# Tuning a minibinder against an FF domain-containing protein

We start with a helical minibinder of 65 residues, which rests mainly its second and fourth helices against an FF domain-containing protein from Digenea. All the complexes we will see are models, and their binding outcomes are predictions rather than measurements.

Here is the target: MLAQRGSTPLDLFKFYVDALKARYPAEKKIVKEIMKDTGYVVDFFTAFEDFAAVIEKDERSKGIDDGNLRMSFDSLLEKAHGRERERQRDDARRLRKLEQNFCDMLSSADFIGPETTWEQVRDRFSDNPAFQALSLESERIRVFKDYLISVDSAAMTDAEKSRRSRKERHRHAA

And here is the starting binder: MSLYEQFKSRGHFEHFIPLLERFGQERGMSQEDLKSLISALSYAENEEQFESILEFYFEEWERRR

This is the structural model for those sequences.
Amino acid sequence: MLAQRGSTPLDLFKFYVDALKARYPAEKKIVKEIMKDTGYVVDFFTAFEDFAAVIEKDERSKGIDDGNLRMSFDSLLEKAHGRERERQRDDARRLRKLEQNFCDMLSSADFIGPETTWEQVRDRFSDNPAFQALSLESERIRVFKDYLISVDSAAMTDAEKSRRSRKERHRHAA
Amino acid sequence: MSLYEQFKSRGHFEHFIPLLERFGQERGMSQEDLKSLISALSYAENEEQFESILEFYFEEWERRR
């Protein structure tokens, strides 16, 4: 880039940045073509150095600006993080459904109360599809403990309704 | 995208700093001056302040040459 007479250092820096920005679409296209041909994929855990090593082995990468190579990587990395967030959201949604099925299984049983142990639940339900669908024992136990908390709240409400119904019958009979 | 917006963007911040370093080093700016410049730029609240800081540092450095 040739500096003109009277250009300030700030103007030169702006031209420098603008020139690289103008090259970026073409240089990113070269990066993407190399990735397609090699089968290389940038994941959310990919280091720039590993990416750069793959790209720089290809002769087409000669002349790509180091900053545009970094910007290409940053763009690809951002897309990879987006994919990981979507995957995590989908997995969380699937897990919540499995947990609900586990809770539905528990609610089918009369024996569950505040003194029920995990071992009793495991022994009773180990063959149940909803039990087996939660593959991690730690998750089964966590969901069970959360279920007990919710049942205690509901049982208290049901006991109040039952006492009121019995009280109303006494008054009526009297 | 303005230089200010590029500096403030997290992704472009990482890209912008190496460009600034390379530009400054080619023109004789020390690592100490570069660190001062980057620190000062972090306080800019708009494009005018950002460019004034760049201009000040670039011209001060030019004066020393």

The binder's Leu3, Phe16, Leu20, Phe23 and Phe58 gather around the target's Phe13. Nearby, binder Arg22 and Glu51 form salt bridges with target Asp65 and Lys14, respectively. Each mutant is built on the best design so far, which we call the parent sequence.

## 1. Glu51Lys

Binder Glu51, on helix 4, lies against target Leu10 and pairs with Lys14. Benchmarked against the parent sequence, the Glu51Lys mutant ranks lower for predicted binding. The model cannot place it reliably, perhaps because an attraction to Lys14 has become a repulsion.

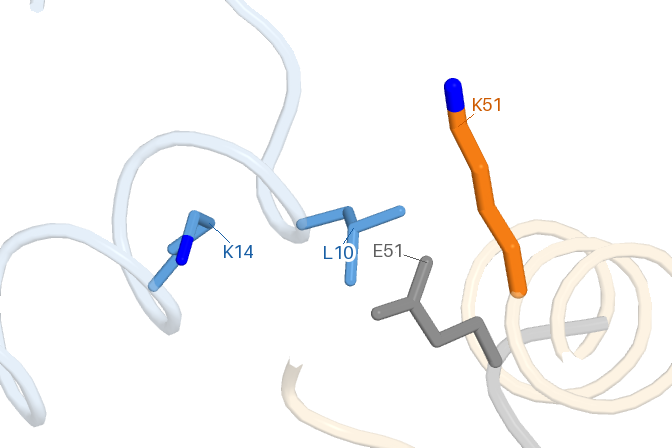
Glu51Lys near target Leu10 and Lys14, with the old side chain in gray, the new one in orange and target residues in blue. The close-ups each come from a single predicted structure, whose polar contacts are dashed; the description keeps to bonds found in a majority of the models.

## 2. His15Trp and Pro18Phe

On helix 2, His15 touches target Met71, while Pro18 has no lasting partner. Following His15Trp and Pro18Phe, predicted binding is greatly enhanced, and we keep both.

Trp15 now spans target Val17, Leu20, Lys21, Gly67 and Met71, and Phe18 lies over Asp66 and Gly67. The larger rings probably bury more surface, and losing a proline may steady the helix. We cannot divide the credit between them.

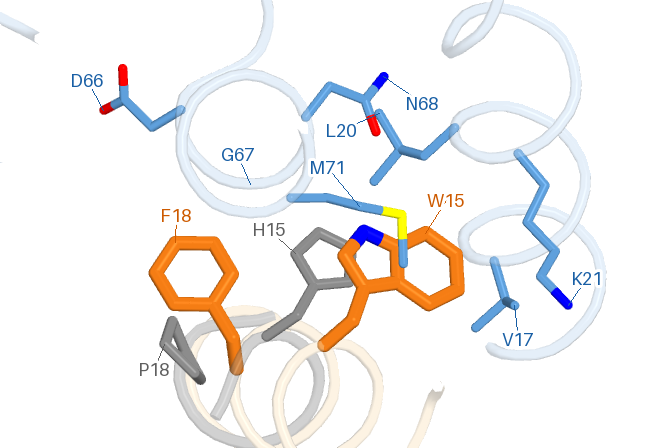
His15Trp and Pro18Phe with target Val17, Leu20, Lys21, Asp66, Gly67, Asn68 and Met71.

## 3. Leu19Asn

Binder Leu19, also on helix 2, contacts target Tyr16, Val17 and Leu20. With Leu19Asn, predicted binding improves, so this becomes the parent sequence.

Asn19 retains only Tyr16, and the contacts alone don't explain the gain. Possibly a compact, polar side chain fits better beside the new rings.

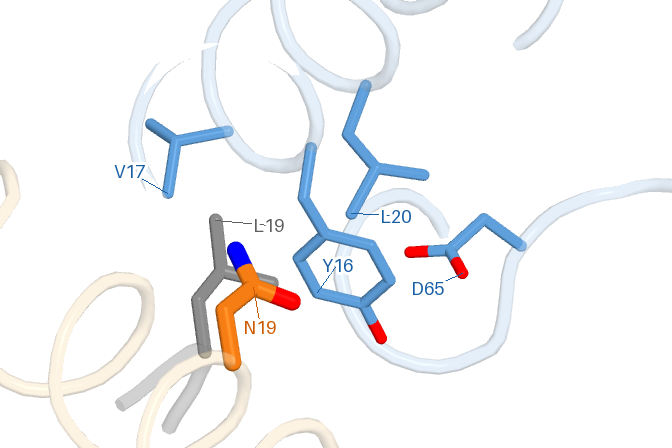
Leu19Asn with target Tyr16, Val17, Leu20 and Asp65.

## 4. His12Tyr, Asn19Leu, Leu20Ile and Ser39Glu

On helix 2, His12, Asn19 and Leu20 touch target Met71, Tyr16 and Phe13, respectively. Ser39, on helix 3, has no steady partner. The short version for these four substitutions: much worse predicted binding.

Yet Tyr12 and Ile20 keep those partners, Leu19 regains target Val17 and Leu20, and Glu39 stays free. Undoing Leu19Asn plausibly contributes, and the beta-branched isoleucine may fit poorly, but neither is isolated here.

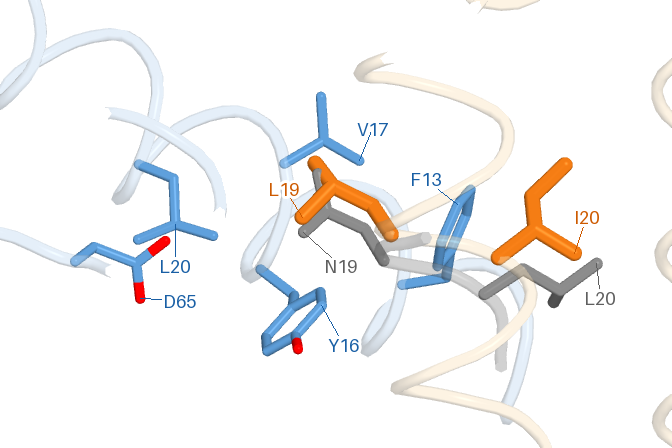
Asn19Leu and Leu20Ile with target Phe13, Tyr16, Val17, Leu20 and Asp65.

## 5. Glu14Arg

Glu14, on helix 2, grazes target Asp74, another acid. We set the Glu14Arg mutant against the parent sequence, and its predicted binding is practically indistinguishable, so the parent stays.

Arg14 makes a salt bridge to Asp74 but also approaches target Arg70. The attraction and repulsion may cancel.

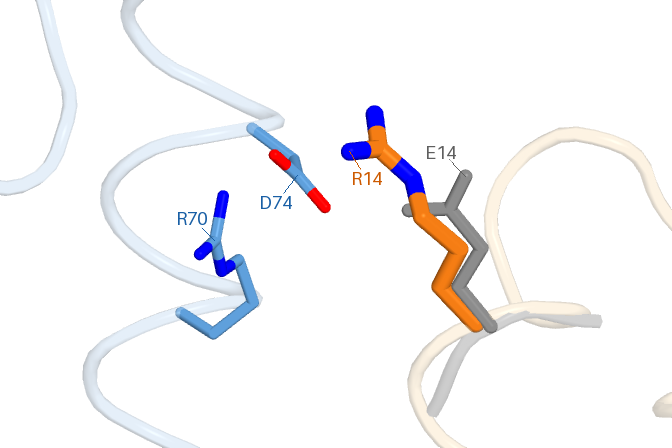
Glu14Arg with target Arg70 and Asp74.

## 6. Gln6Met

Gln6, on helix 1, just reaches target Val17 and Lys21. The Gln6Met mutant ranks about level with the parent sequence for predicted binding, and is set aside.

Methionine settles more fully against both residues, but this extra nonpolar contact apparently counts for little.

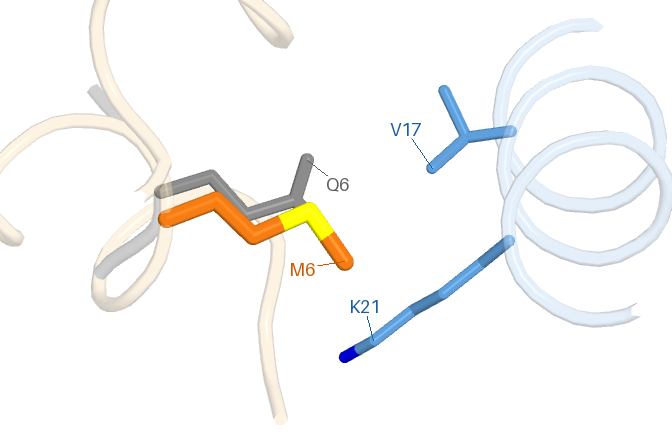
Gln6Met with target Val17 and Lys21.

## 7. Met1Gly, Leu3Met, Phe18Met and Phe23Ala

At the binder's tip, Met1 brushes target Lys21, and Leu3 meets Phe13, Lys14 and Val17. Binder Phe18 covers target Asp66 and Gly67, while Phe23 sits against Leu12, Phe13 and Tyr16. Following these substitutions, predicted binding is sharply reduced.

No dependable arrangement emerges. Shrinking Phe23 to alanine could leave a hole in the hydrophobic interface, though any of the four may contribute.

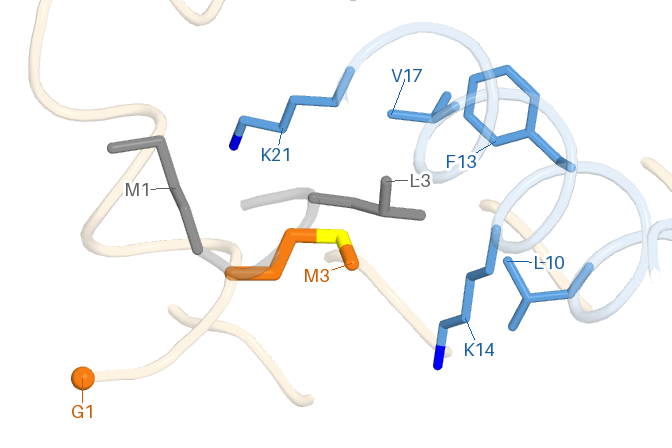
Leu3Met and Met1Gly, overlaid on the earlier design's pose, with target Leu10, Phe13, Lys14, Val17 and Lys21.

## 8. Gly11Met and Leu20Asp

Gly11, in the loop before helix 2, skims target Met71, and binder Leu20 leans on target Phe13. With Gly11Met and Leu20Asp, predicted binding weakens severely.

The model is unsure where this mutant sits. We suspect the aspartate, since burying a charge against a nonpolar ring is costly, but it isn't tested alone.

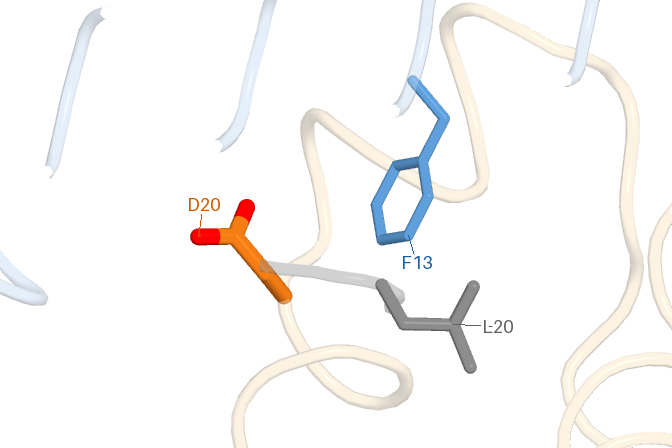
Leu20Asp, overlaid on the earlier design's pose, with target Phe13.

## 9. Trp15Phe and Phe23Ile

Binder Trp15 covers the patch around target Leu20 and Met71 and, in this parent, hydrogen-bonds to Asn68. Binder Phe23 touches target Leu12, Phe13 and Tyr16. The short version for Trp15Phe and Phe23Ile: binding is expected to be far worse.

The mutant's placement is uncertain. Phenylalanine cannot make tryptophan's hydrogen bond, and isoleucine has no broad, flat face, so either loss could matter.

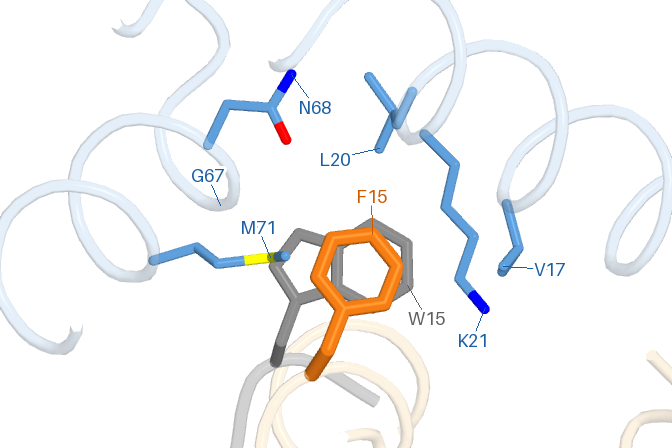
Trp15Phe with target Val17, Leu20, Lys21, Gly67, Asn68 and Met71.

## 10. Phe16Gln

Phe16, on helix 2, rests against target Phe13. Set against the parent sequence, Phe16Gln proves far inferior in predicted binding.

Gln16 only grazes target Phe13 and Val17, and a new contact between binder Glu51 and target Leu10 doesn't compensate. This single substitution suggests that the ring-to-ring contact is central, although Phe16 may also support the binder's own fold.

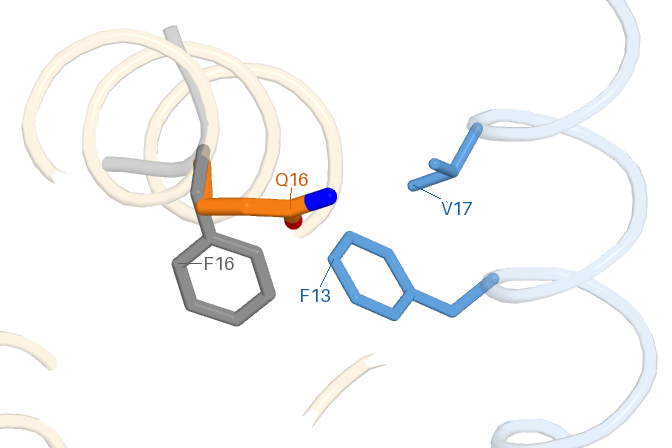
Phe16Gln with target Phe13 and Val17.

## 11. Gly11Val

We return to the loop, where Gly11 lightly touches target Met71. Benchmarked against the parent sequence, Gly11Val ranks roughly equal for predicted binding and isn't adopted.

Valine finds no steady target partner. The loop apparently tolerates a side chain here, which strengthens our suspicion of Leu20Asp in mutant 8.

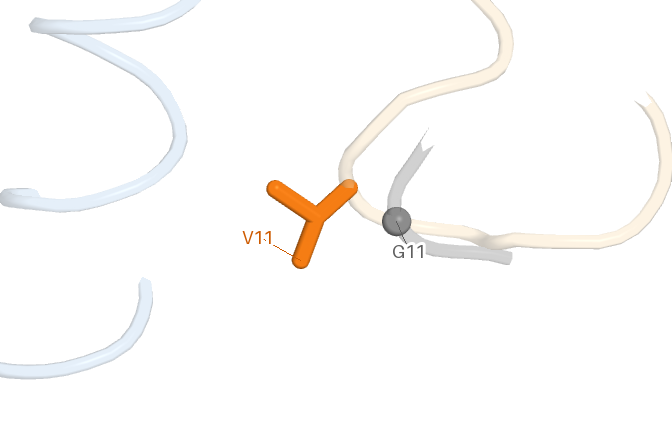
Gly11Val, with no target residue close enough to draw.

## 12. Glu51Trp

In the current parent, binder Glu51 still pairs with target Lys14. Following Glu51Trp, predicted binding is reduced.

The ring lies against target Leu10 and Lys14, but the salt bridge is gone, and binder Leu3 loses touch with Lys14. Together with Glu51Lys, this suggests that the negative charge is worth more here than bulk.

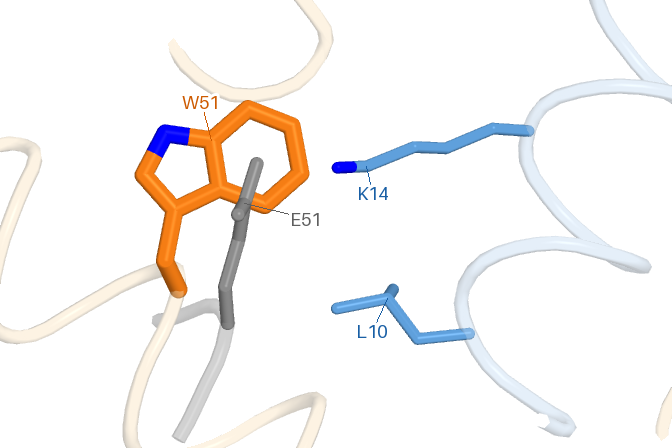
Glu51Trp with target Leu10 and Lys14.

## 13. Phe23Val and Glu51Tyr

These substitutions replace the ring that meets target Leu12, Phe13 and Tyr16 and the acid that meets Lys14. With both, predicted binding weakens drastically.

The model settles on no trustworthy pose. Losing the salt bridge probably hurts, and valine may underfill the ring's space. All three mutants lacking Phe23 fare badly, though each carries other changes.

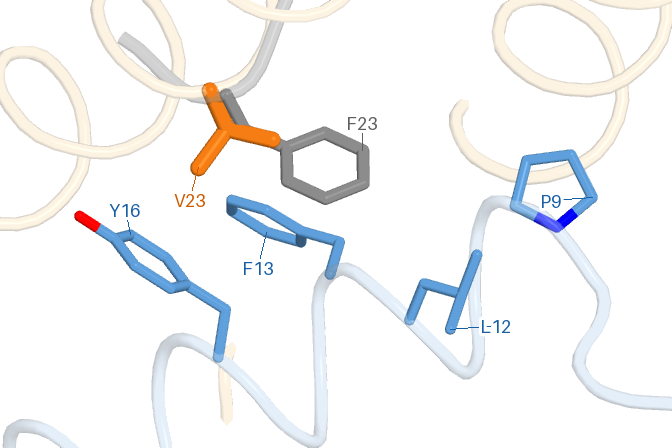
Phe23Val with target Pro9, Leu12, Phe13 and Tyr16.

## 14. Asn19Lys, Arg22Leu, Glu26Phe and Phe58Asn

On helix 2, Asn19 touches target Tyr16, Glu26 brushes it, and Arg22 hydrogen-bonds to it while pairing with Asp65. On helix 4, Phe58 covers target Pro9, Leu10 and Phe13. The short version for these four substitutions: predicted binding is much weaker.

We get no reliable complex to inspect. Removing Arg22's polar bonds and Phe58's nonpolar face could each be costly, but the four effects cannot be separated.

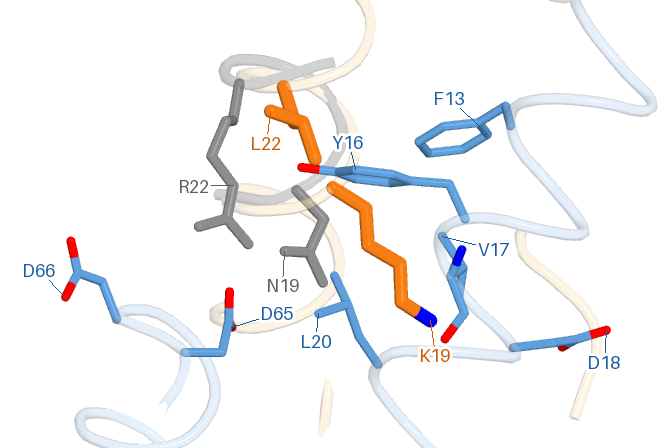
Asn19Lys and Arg22Leu, overlaid on the earlier design's pose, with target Phe13, Tyr16, Val17, Asp18, Leu20, Asp65 and Asp66.

## 15. Gln6Met, Gly11Lys, Glu14Arg and Gln25Arg

Binder Gln6 grazes target Val17 and Lys21, Gly11 skims Met71, and Glu14 just reaches Asp74. Gln25, on helix 2, has no regular partner. Set against the parent sequence, this mutant is superior in predicted binding, and all four substitutions carry forward.

Met6 lies against target Val17 and Lys21, Arg14 pairs with Asp74, and binder Met1 now rests on Lys21. Lys11 hardly touches Met71, and Arg25 remains free. Gln6Met and Glu14Arg each make little difference alone, so small gains may be adding up, or the extra positive charge may suit the target's nearby acids.

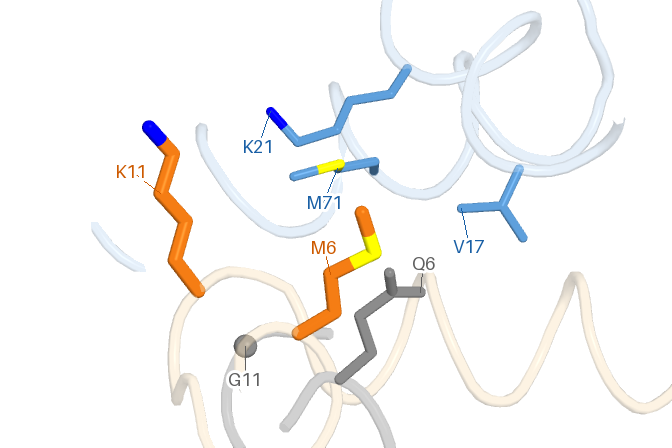
Gln6Met and Gly11Lys with target Val17, Lys21 and Met71.

## 16. His12Tyr and Trp15Tyr

Binder His12 touches target Met71, while Trp15 contacts Val17, Leu20, Lys21 and Met71 and hydrogen-bonds to Asn68. This double mutant ranks about equally with the parent sequence for predicted binding, so we keep the parent.

Tyr15 preserves the bond to target Asn68, adds hydrogen bonds to the backbone of Leu20 and Lys21, and packs against Lys21, Gly67, Asn68 and Met71. Tyr12 reaches Lys21 as well as Met71. However, binder Met1 and Met6 lose Lys21, so gains and losses may balance.

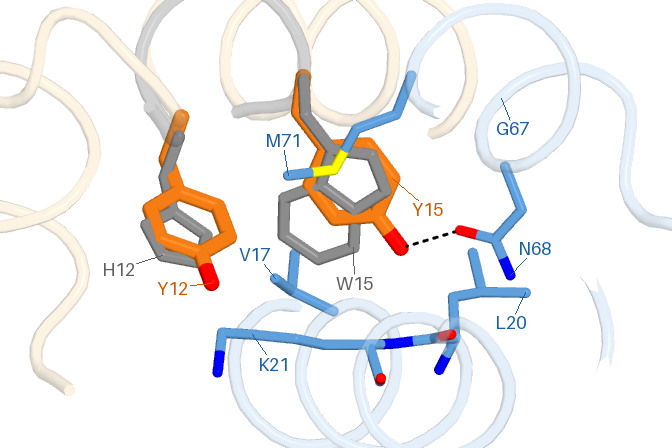
Trp15Tyr and His12Tyr with target Val17, Leu20, Lys21, Gly67, Asn68 and Met71.

## What this target wants

The best design overall is mutant 15: MSLYEMFKSRKHFRWFIFNLERFGRERGMSQEDLKSLISALSYAENEEQFESILEFYFEEWERRR

It carries Gln6Met, Gly11Lys, Glu14Arg, His15Trp, Pro18Phe, Leu19Asn and Gln25Arg. Its interface is modeled with confidence, and its predicted binding is far better than at the start.

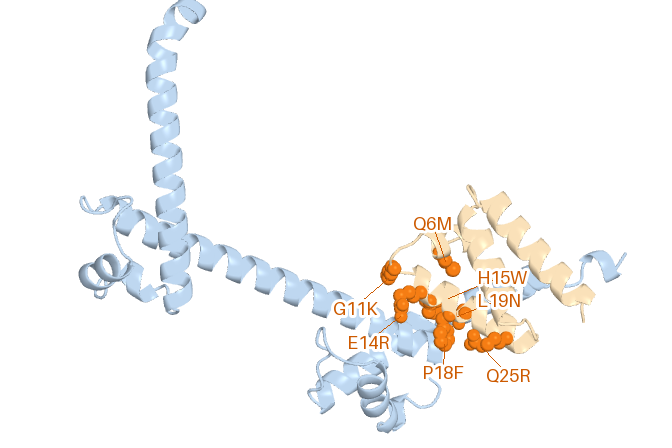
The final complex, with the target in pale blue, the binder in pale orange and side chains that differ from the start as orange spheres.

The predictions favor a hydrophobic cluster around target Phe13, made of binder Leu3, Phe16, Leu20, Phe23 and Phe58. The evidence is clearest for Phe16, since the others change only in combination. Beside that cluster, they favor a large ring able to hydrogen-bond at binder position 15, either tryptophan or, alongside Tyr12, tyrosine. That ring is accompanied by Phe18 and, at position 19, by asparagine rather than leucine.

Around the edge, the predictions favor keeping Glu51 opposite target Lys14. The best model also pairs binder Arg10, Arg14 and Arg22 with target Glu78, Asp74 and Asp65, respectively, though none is shown to help on its own. The things to avoid are polar or smaller side chains in the cluster, losing the acid at position 51, and assuming that more contact always means better predicted binding.